# Side-chain preferences at a minibinder interface with ketosteroid isomerase

The starting design was a 75-residue minibinder that laid two helices against ketosteroid isomerase from *Aliterella atlantica* CENA595. All structures and binding outcomes described here were computed, and none was tested by experiment.

Starting design: HLTPEQLQRELRMRRLRRKIRQFKFVKRKKEVDAEESDDPEEAAEQLAAIDEQIANRETLLRIYEAKSAADAAAQ

Target: MSQAAQKAAISQYYASLAAMDRDGWLEVLAADAVIYDPVGKPPLRVQENSPKFFDLLSRFYKQFAIVQDYVFIVGQKAAVKWTMRVVAINERTAKAEGISVFEFDKQGKIALIESYWDEASIKGQLAG

This is the structural model for those sequences.
């Protein structure tokens, strides 16, 4: 799988989340994909939990967007530095940044994501 | 003729185009309101959020268009 194709899969992952497009999001994920977001929380097993995950996102955020600041790819792994902006249901805004590590399987699907960011910071910004 | 997968992608693209038009309409209205805003920094943030929603959907649309073009070339 080319680096261009890997970058396109990562872009589809983030753009699908921002658009609340579950089908587009699932298209780039392996059936057995596991997501730690953030690392330290119980993982999301995509096949079992994706409807609940999207329901939770829409319950808390009116809008959110993720911008890929840097993307580095070596073999079947990618490291992405990103910035996220959210607008909560109460119209408050917040920003966060983080790093996510992606692993691709041999079919070119994303099989593992480990995201490093401070989720509590977002909640603090939106509360106050 | 399209496979079921290709047809579903076409439906997703139509939905994205519709949402992009909707956000562009909302943006034009917000630009007018921003000129008279008591809080210009907040108004700018609201416009930026709309731009990001447009940009995200345009990115996804381009990805889907590239996939559809590749499918057509392989026939």
């Amino acid at each position: 799988m080319s680096q261009a194709a890997q970058k396109a899969a990562i872009s589809q992952y983030y753009a699908s989340l921002a658009a609340m497009d579950r089908d587009g999001w699932l298209e780039v994920l392996a059936a057995d994909a596991v997501i730690y977001d953030p690392v330290g929380k119980p993982p999301l097993r995509v096949q079992e939990n994706s409807p609940k995950f999207f329901d939770l996102l829409s319950r808390f955020y009116k809008q959110f967007a993720i911008v890929q600041d840097y993307v580095f790819i070596v073999g079947q792994k990618a490291a992405v530095k990103w910035t996220m902006r959210v607008v909560a249901i109460n119209e408050r805004t917040a920003k966060a940044e983080g790093i996510s590590v992606f692993e691709f399987d041999k079919q070119g699907k994303i099989a593992l994501i480990e995201s490093y960011w401070d989720e509590a910071s977002i909640k603090g910004q939106l509360a106050g | 003729h399209l496979t079921p997968e290709q047809l579903q992608r076409e439906l997703r693209m139509r939905r994205l185009r519709r949402k992009i038009r909707q956000f562009k309409f909302v943006k034009r209205k917000k630009e007018v309101d921003a000129e008279e805003s008591d809080d210009p920094e907040e108004a700018a943030e609201q416009l930026a959020a709309i731009d990001e929603q447009i940009a995200n959907r345009e990115t996804l649309l381009r990805i889907y268009e590239a996939k559809s073009a590749a499918d057509a070339a392989a026939q």

Helix 2 supplied most of the interface. Its E52 and Q53 met the target's strands, while N56, R57, L60 and I63 followed a helical patch running from target S11 to A19. Binder Y64 and K67, with R12 and R15 from helix 1, faced an acidic cluster formed by target D21, D23 and E27. This design was the first lead. Below, residues belong to the binder unless assigned to the target.

## Helix 2 along the target surface

The first candidate changed E to D at positions 42 and 45, E to Q at position 52 and L to N at position 60. Only the latter two had lasting contacts: E52 formed a salt bridge with target R85, and L60 rested on target Q12, A15 and D21. If these mutations were made, the design was predicted to bind far worse. Q52 lost the bridge, and N60 traded some packing for hydrogen bonds to target S16 and D21, which may not have repaid the cost of burying an amide.

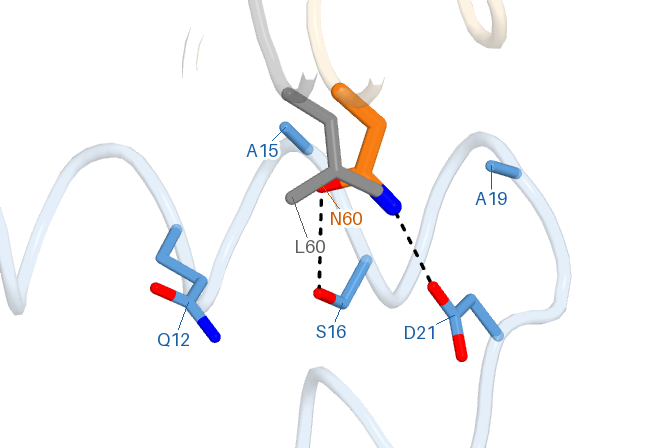
L to N at position 60 beside target Q12, A15, S16 and D21, with the old side chain gray, the new one orange and target residues blue. In every panel, a dashed line is a polar contact in that particular model; a bond that most other predictions lack is treated as absent in the text.

The next changed I to V at position 63, which lay against target S11 and Q12, and K to E at position 67, which bonded to target Q12 and E27. When these entered the current lead, predicted binding declined sharply. V63 only grazed target Q12, and E67 put a negative charge near target E27. Both lost packing and repulsion could have contributed.

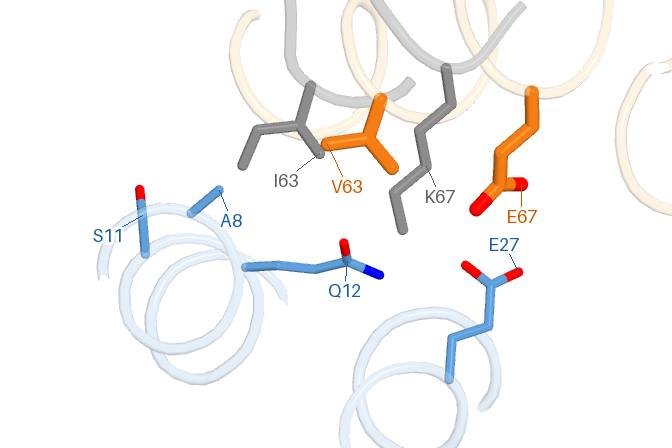
K to E at position 67 and I to V at position 63, with target S11, Q12 and E27.

Another paired F to Y at position 23, which had no stable partner, with L to T at position 60, over target Q12, A15 and D21. I read the prediction as a large loss for binding. The binder could not be placed reliably, although a short, polar threonine would plausibly cover the helical patch less well than leucine.

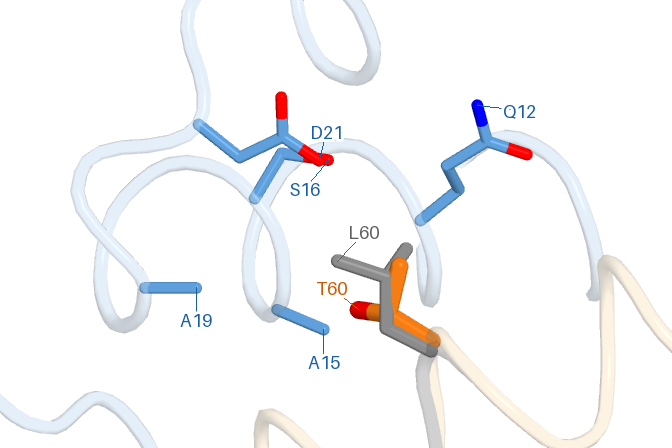
L to T at position 60, with target Q12, A15 and D21.

On the strand side, A to L at position 49 accompanied Q to E at position 53. A49 had skimmed target Q63, while Q53 leaned on that residue and hydrogen-bonded to the backbone of target F64. What the pair produced was essentially unaltered predicted binding, and it was not retained. L49 reached target R85 and V87, and E53 exchanged the backbone bond for one to target Q63. Gains and losses may have cancelled.

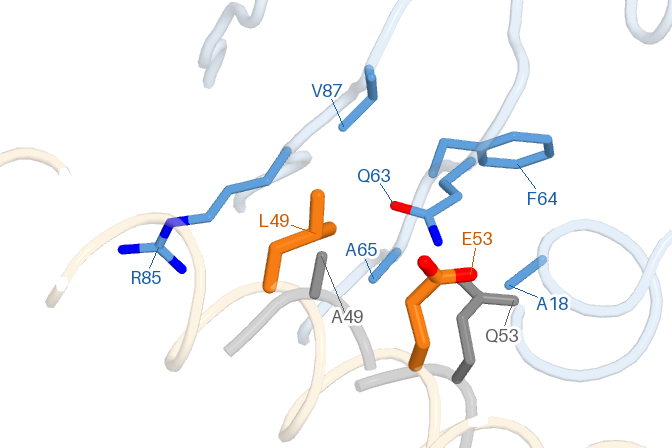
A to L at position 49 and Q to E at position 53, with target Q63, F64, R85 and V87.

The fifth candidate combined E to D at position 45, which made no lasting contact, with N to Y at position 56, which touched target A18. The computed binding outlook was neutral, so the current lead stood. Y56 spread over target A15, A18 and A65 and bonded to the backbone of target I66. There was apparently room for a ring, but the added contacts brought no clear benefit.

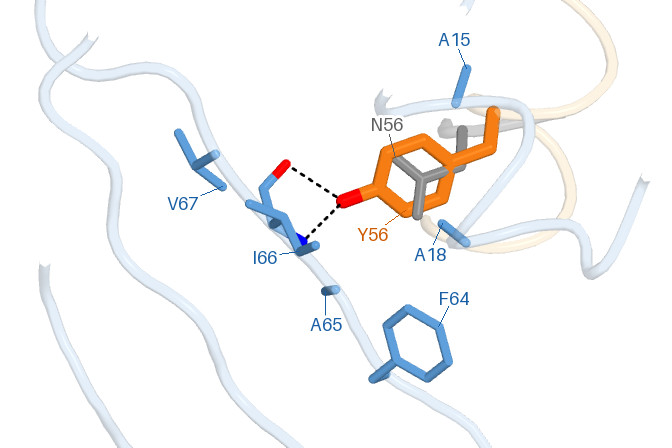
N to Y at position 56, with target A15, A18, A65 and I66.

A broader candidate changed R to Q at position 57, L to Y at position 60, I to M at position 63 and K to M at position 67. The old residues had covered the helical patch and paired with target E27. With these mutations, the design was expected to bind far worse. No dependable bound arrangement emerged. Reshaped packing and the removal of positive charge near the acidic cluster were both possible causes.

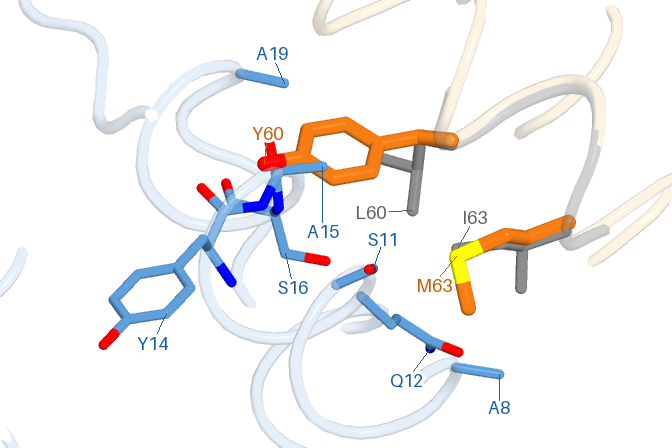
L to Y at position 60 and I to M at position 63, overlaid on the earlier pose beside target S11, Q12, A15 and S16.

## The acidic cluster and the helical patch

The next candidate changed R to H at position 12, N to Q at position 56, L to M at position 60 and I to K at position 63. R12 had touched target D23 and formed a salt bridge with target E27, and the others lined the helical patch. When all were introduced, modelled binding fell steeply. The complex was too uncertain to interpret, but a mostly neutral histidine and a charge at a packing position might both have been unfavorable.

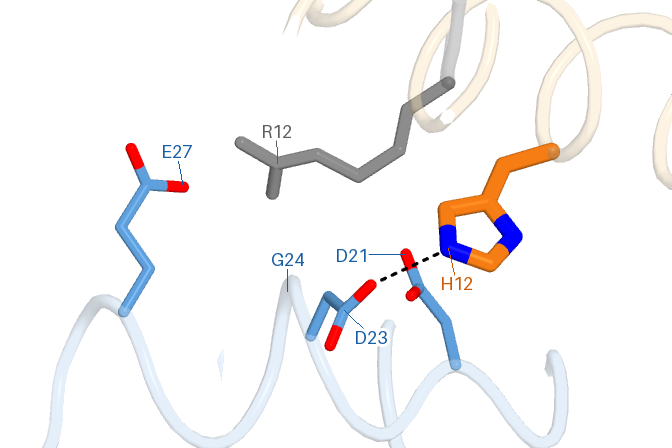
R to H at position 12, with target D21, D23 and E27.

R to K at position 12 was then combined with E to L at position 45, E to Q at position 52 and Q to K at position 53. E45 had been free, whereas R12, E52 and Q53 bonded to target E27, R85 and the F64 backbone, respectively. As I read the prediction, this was a loss for binding. K12 found a salt bridge with target D21 and L45 brushed target T93, but Q52 and K53 kept only packing contacts. Weaker polar anchoring on the strands was one plausible explanation.

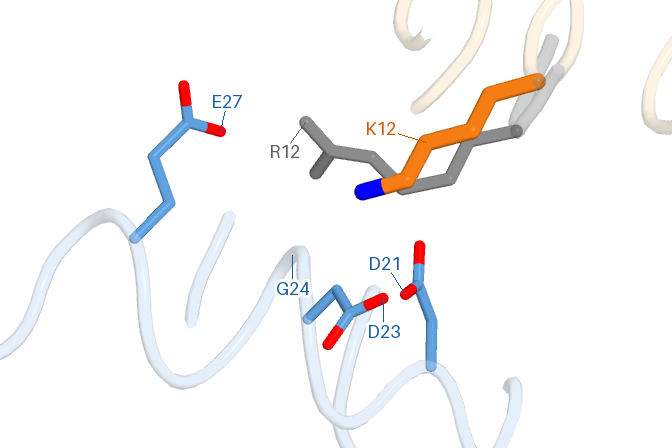
R to K at position 12, with target D21, D23 and E27.

Another candidate changed R to L at position 57, beside target A19, and L to R at position 60, over target Q12, A15 and D21. What this exchange produced was much weaker predicted binding. No trustworthy placement resulted. Because composition was unchanged, the location of the hydrophobic and charged side chains presumably mattered.

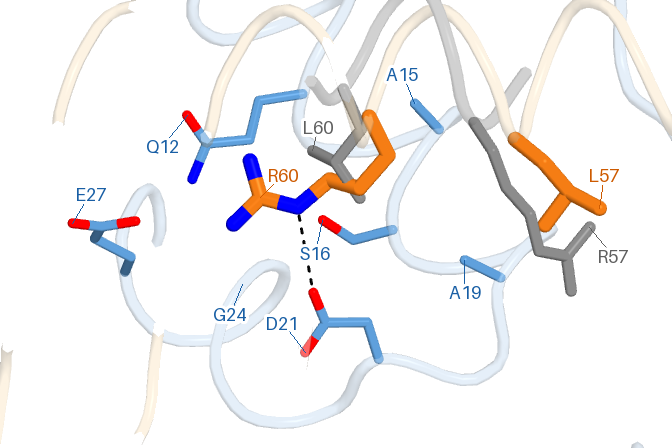
L to R at position 60 and R to L at position 57, with target Q12, A15, A19 and D21.

The tenth changed R to A at position 12, Q to V at position 53, N to D at position 56 and I to E at position 63. Their partners had included target E27, F64, A18 and Q12, respectively. The computed outlook was strongly negative, and the binding geometry was left unresolved. Making the binder more negative near an acidic surface may have compounded the loss of packing.

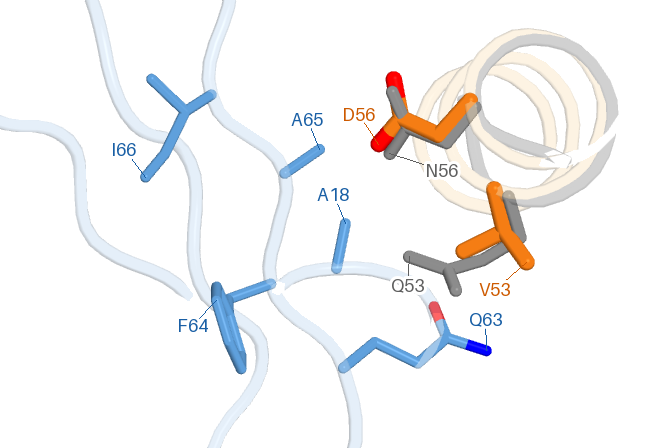
N to D at position 56 and Q to V at position 53, overlaid on the earlier pose beside target A18, Q63 and F64.

R to F at position 12, facing target D23 and E27, came with N to T at position 56, on target A18. If both were made, the design was predicted to bind far worse. No contacts could be assigned with confidence. Phenylalanine offered no charge to the carboxylates, and the branched threonine may have suited the helix poorly.

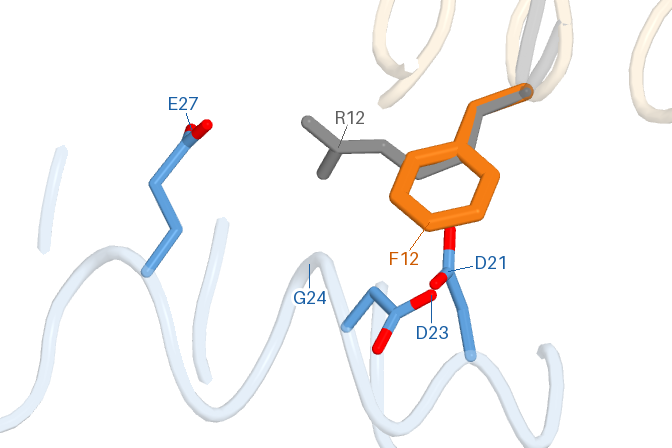
R to F at position 12, overlaid on the earlier pose beside target D21, D23 and E27.

The following candidate changed R to Y at position 12 and L to W at position 60, replacing the residues that met target D23 and E27 and target Q12, A15 and D21. Once these entered the current lead, predicted binding declined severely. The model settled on no reliable complex. Lost charge, excess bulk over the helical patch or both could have been responsible.

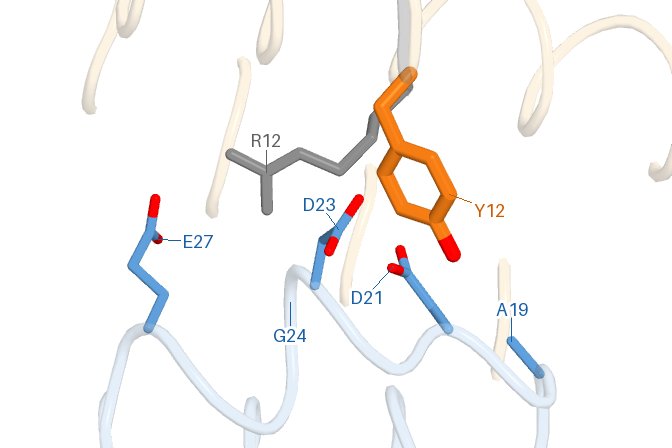
R to Y at position 12, overlaid on the earlier pose beside target D21, D23 and E27.

## The rim, the strands and the neighboring helices

Still on the starting design, K to R at position 30 was paired with T to R at position 59. K30 had no regular partner, and T59 only grazed target A15. I took the computed result as a gain for binding, and this candidate became the current lead. R30 remained unengaged and R59 merely brushed target S11. Elsewhere, Q8 and R12 gained packing on target D23 and G24, and N56 shifted from target A18 to a backbone bond with target A15. The mutated residues' own contacts did not explain the gain.

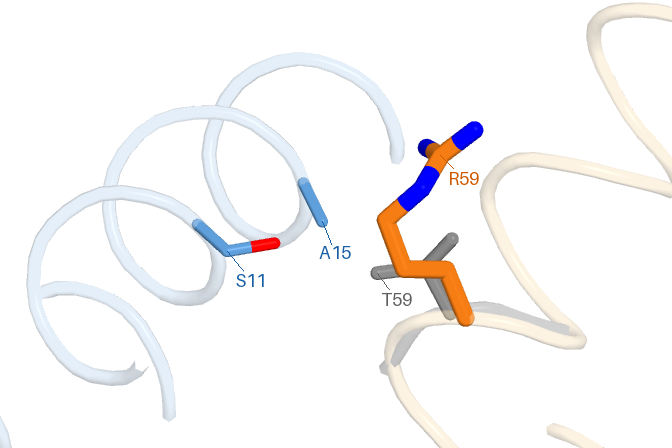
T to R at position 59, with target S11 and A15.

On this background, E to L at position 42, previously unengaged, accompanied Q to M at position 53, which held target Q63 and the F64 backbone. What they produced was weaker predicted binding. M53 lay against target Q63 and F64 without the hydrogen bond, L42 scarcely reached target T93, and E52 lost its packing on target A65. The new packing was perhaps insufficient compensation in this setting.

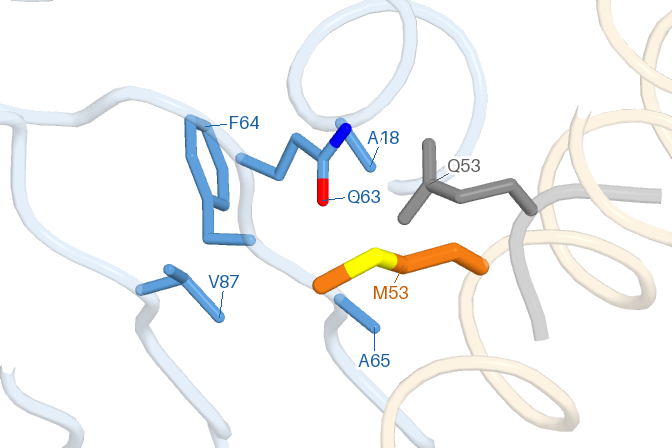
Q to M at position 53, with target Q63, F64 and A65.

The next changed N to I at position 56, L to M at position 60, Y to S at position 64 and K to R at position 67. Between them, the old residues had covered target Q12 and A15 and bonded to target A15, D21, Q12 and E27. The predicted outlook was decidedly negative, with no credible docking. Serine was probably too short to replace the bond from Y64 to target D21, although its effect could not be separated from the others.

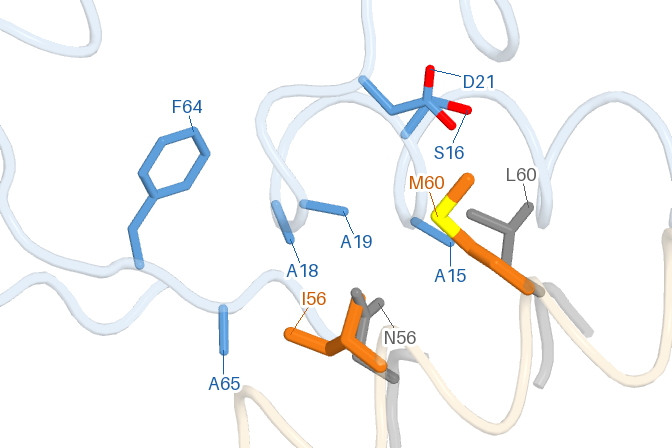
L to M at position 60 and N to I at position 56, with target A15, S16, A18 and D21.

Q to M at position 53, again replacing the partner of target Q63 and F64, was then combined with V to E at position 26, which had no persistent contact. With this pair in place, the design was expected to bind worse. E26 stayed free, M53 touched target Q63, F64 and V87, and E42 bonded to target T93. As before, the backbone bond and the packing of E52 on target A65 disappeared, suggesting that methionine fitted poorly among these neighbors.

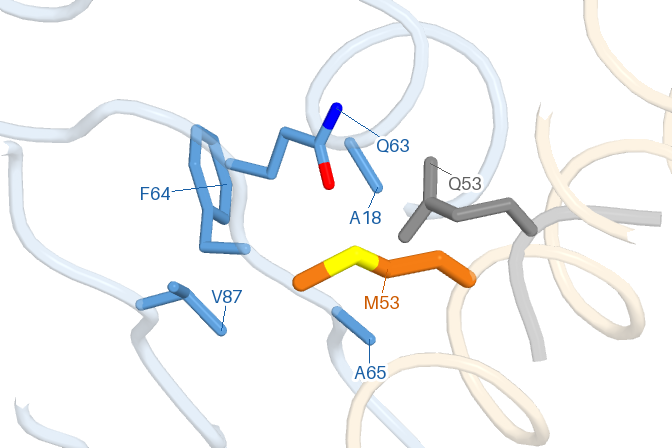
Q to M at position 53, with target Q63, F64 and V87.

Another candidate changed L to V at position 60, on target Q12 and A15, and I to L at position 63, on target S11 and Q12. When these were introduced, computed binding dropped sharply, and the binder's position became uncertain. Both side chains remained aliphatic, so the patch appeared sensitive to length and branching at one or both sites.

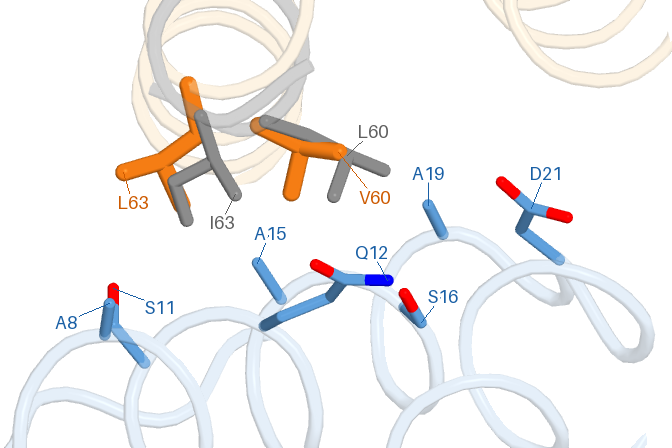
L to V at position 60 and I to L at position 63, with target S11, Q12 and A15.

A further candidate changed A to I at position 48, A to L at position 49, Q to M at position 53 and R back to T at position 59. A48 had been free, A49 and R59 had skimmed target Q63 and S11, and Q53 had bonded to target F64. In my reading, the prediction was a gain for binding, and all four mutations passed into the current lead.

I48 and L49 lay against target R85, L49 and M53 against target Q63, and T59 against target A15. E45 gained a salt bridge to target R85, E52 reached target V67, and R12 moved its bridge from target E27 to D21. The larger side chains may have formed a continuous nonpolar surface that accommodated methionine, though no single mutation could be credited.

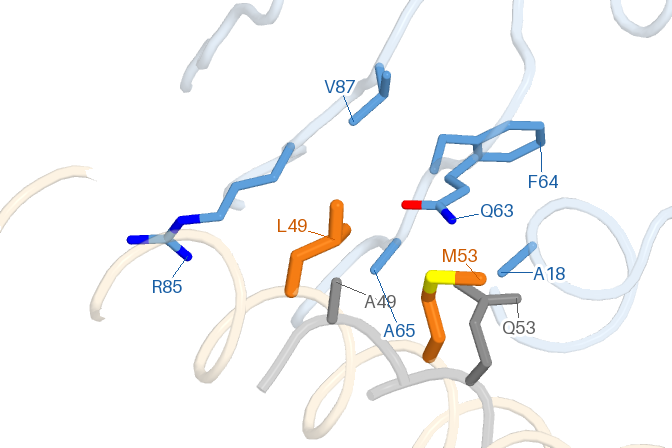
Q to M at position 53 and A to L at position 49, with target Q63, R85 and V87.

R to K at position 12, where the arginine now met target D21 and D23, was paired with V to E at position 26, still without a partner. What these produced was tighter predicted binding, and both were kept. K12 rested on target D21 and preserved the salt bridge, E26 made no lasting contact, and R30 gained a hydrogen bond to target Q63. Lysine may have suited the spacing to target D21, or E26 may have oriented R30 from one helical turn away.

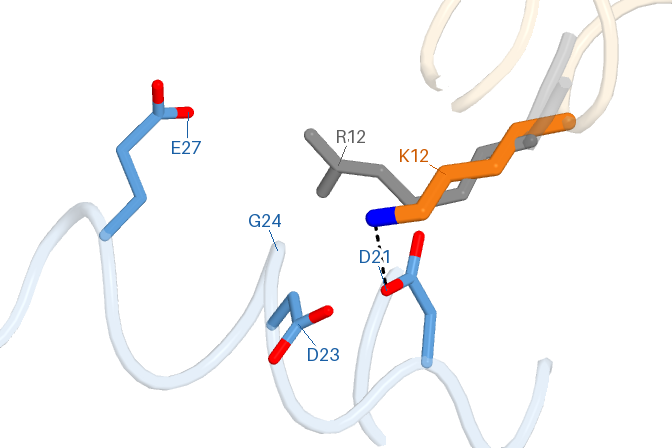
R to K at position 12, with target D21, D23 and E27.

## The interface as a whole

That candidate was the best overall, with a confidently modelled interface and far better predicted binding than the starting design. It differed from the start in carrying K12, E26, R30, I48, L49 and M53.

Final design: HLTPEQLQRELKMRRLRRKIRQFKFEKRKREVDAEESDDPEEAAEQLILIDEMIANRETLLRIYEAKSAADAAAQ

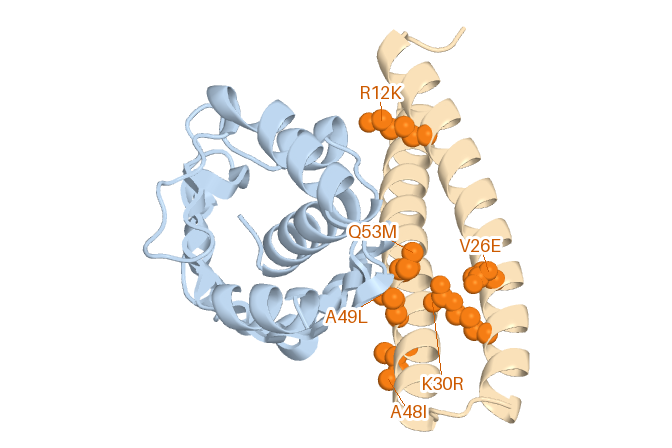
The final complex, with the target pale blue, the binder pale orange and the side chains that differ from the start as orange spheres.

On the target's helical patch, the predictions favored keeping L60 and I63, aliphatic side chains that together covered target S11, Q12, A15 and S16. Every candidate that altered either fared far worse, even with similar replacements, although neither was mutated alone. Nearby, N56 and R57 supplied hydrogen bonds to the target backbone, and position 56 also appeared to tolerate tyrosine.

At the acidic cluster, the predictions favored positive charge at positions 12 and 67, paired with target D21 and E27, along with the hydrogen bond from Y64 to target D21. On the strands, they favored hydrophobic residues at positions 48, 49 and 53 together, with E45 and E52 pairing with target R85 and R30 bonding to target Q63. They argued against reshaping positions 60 and 63, removing or reversing the positive charges facing the acidic cluster, neutralizing E52, or introducing M53 without its larger hydrophobic neighbors.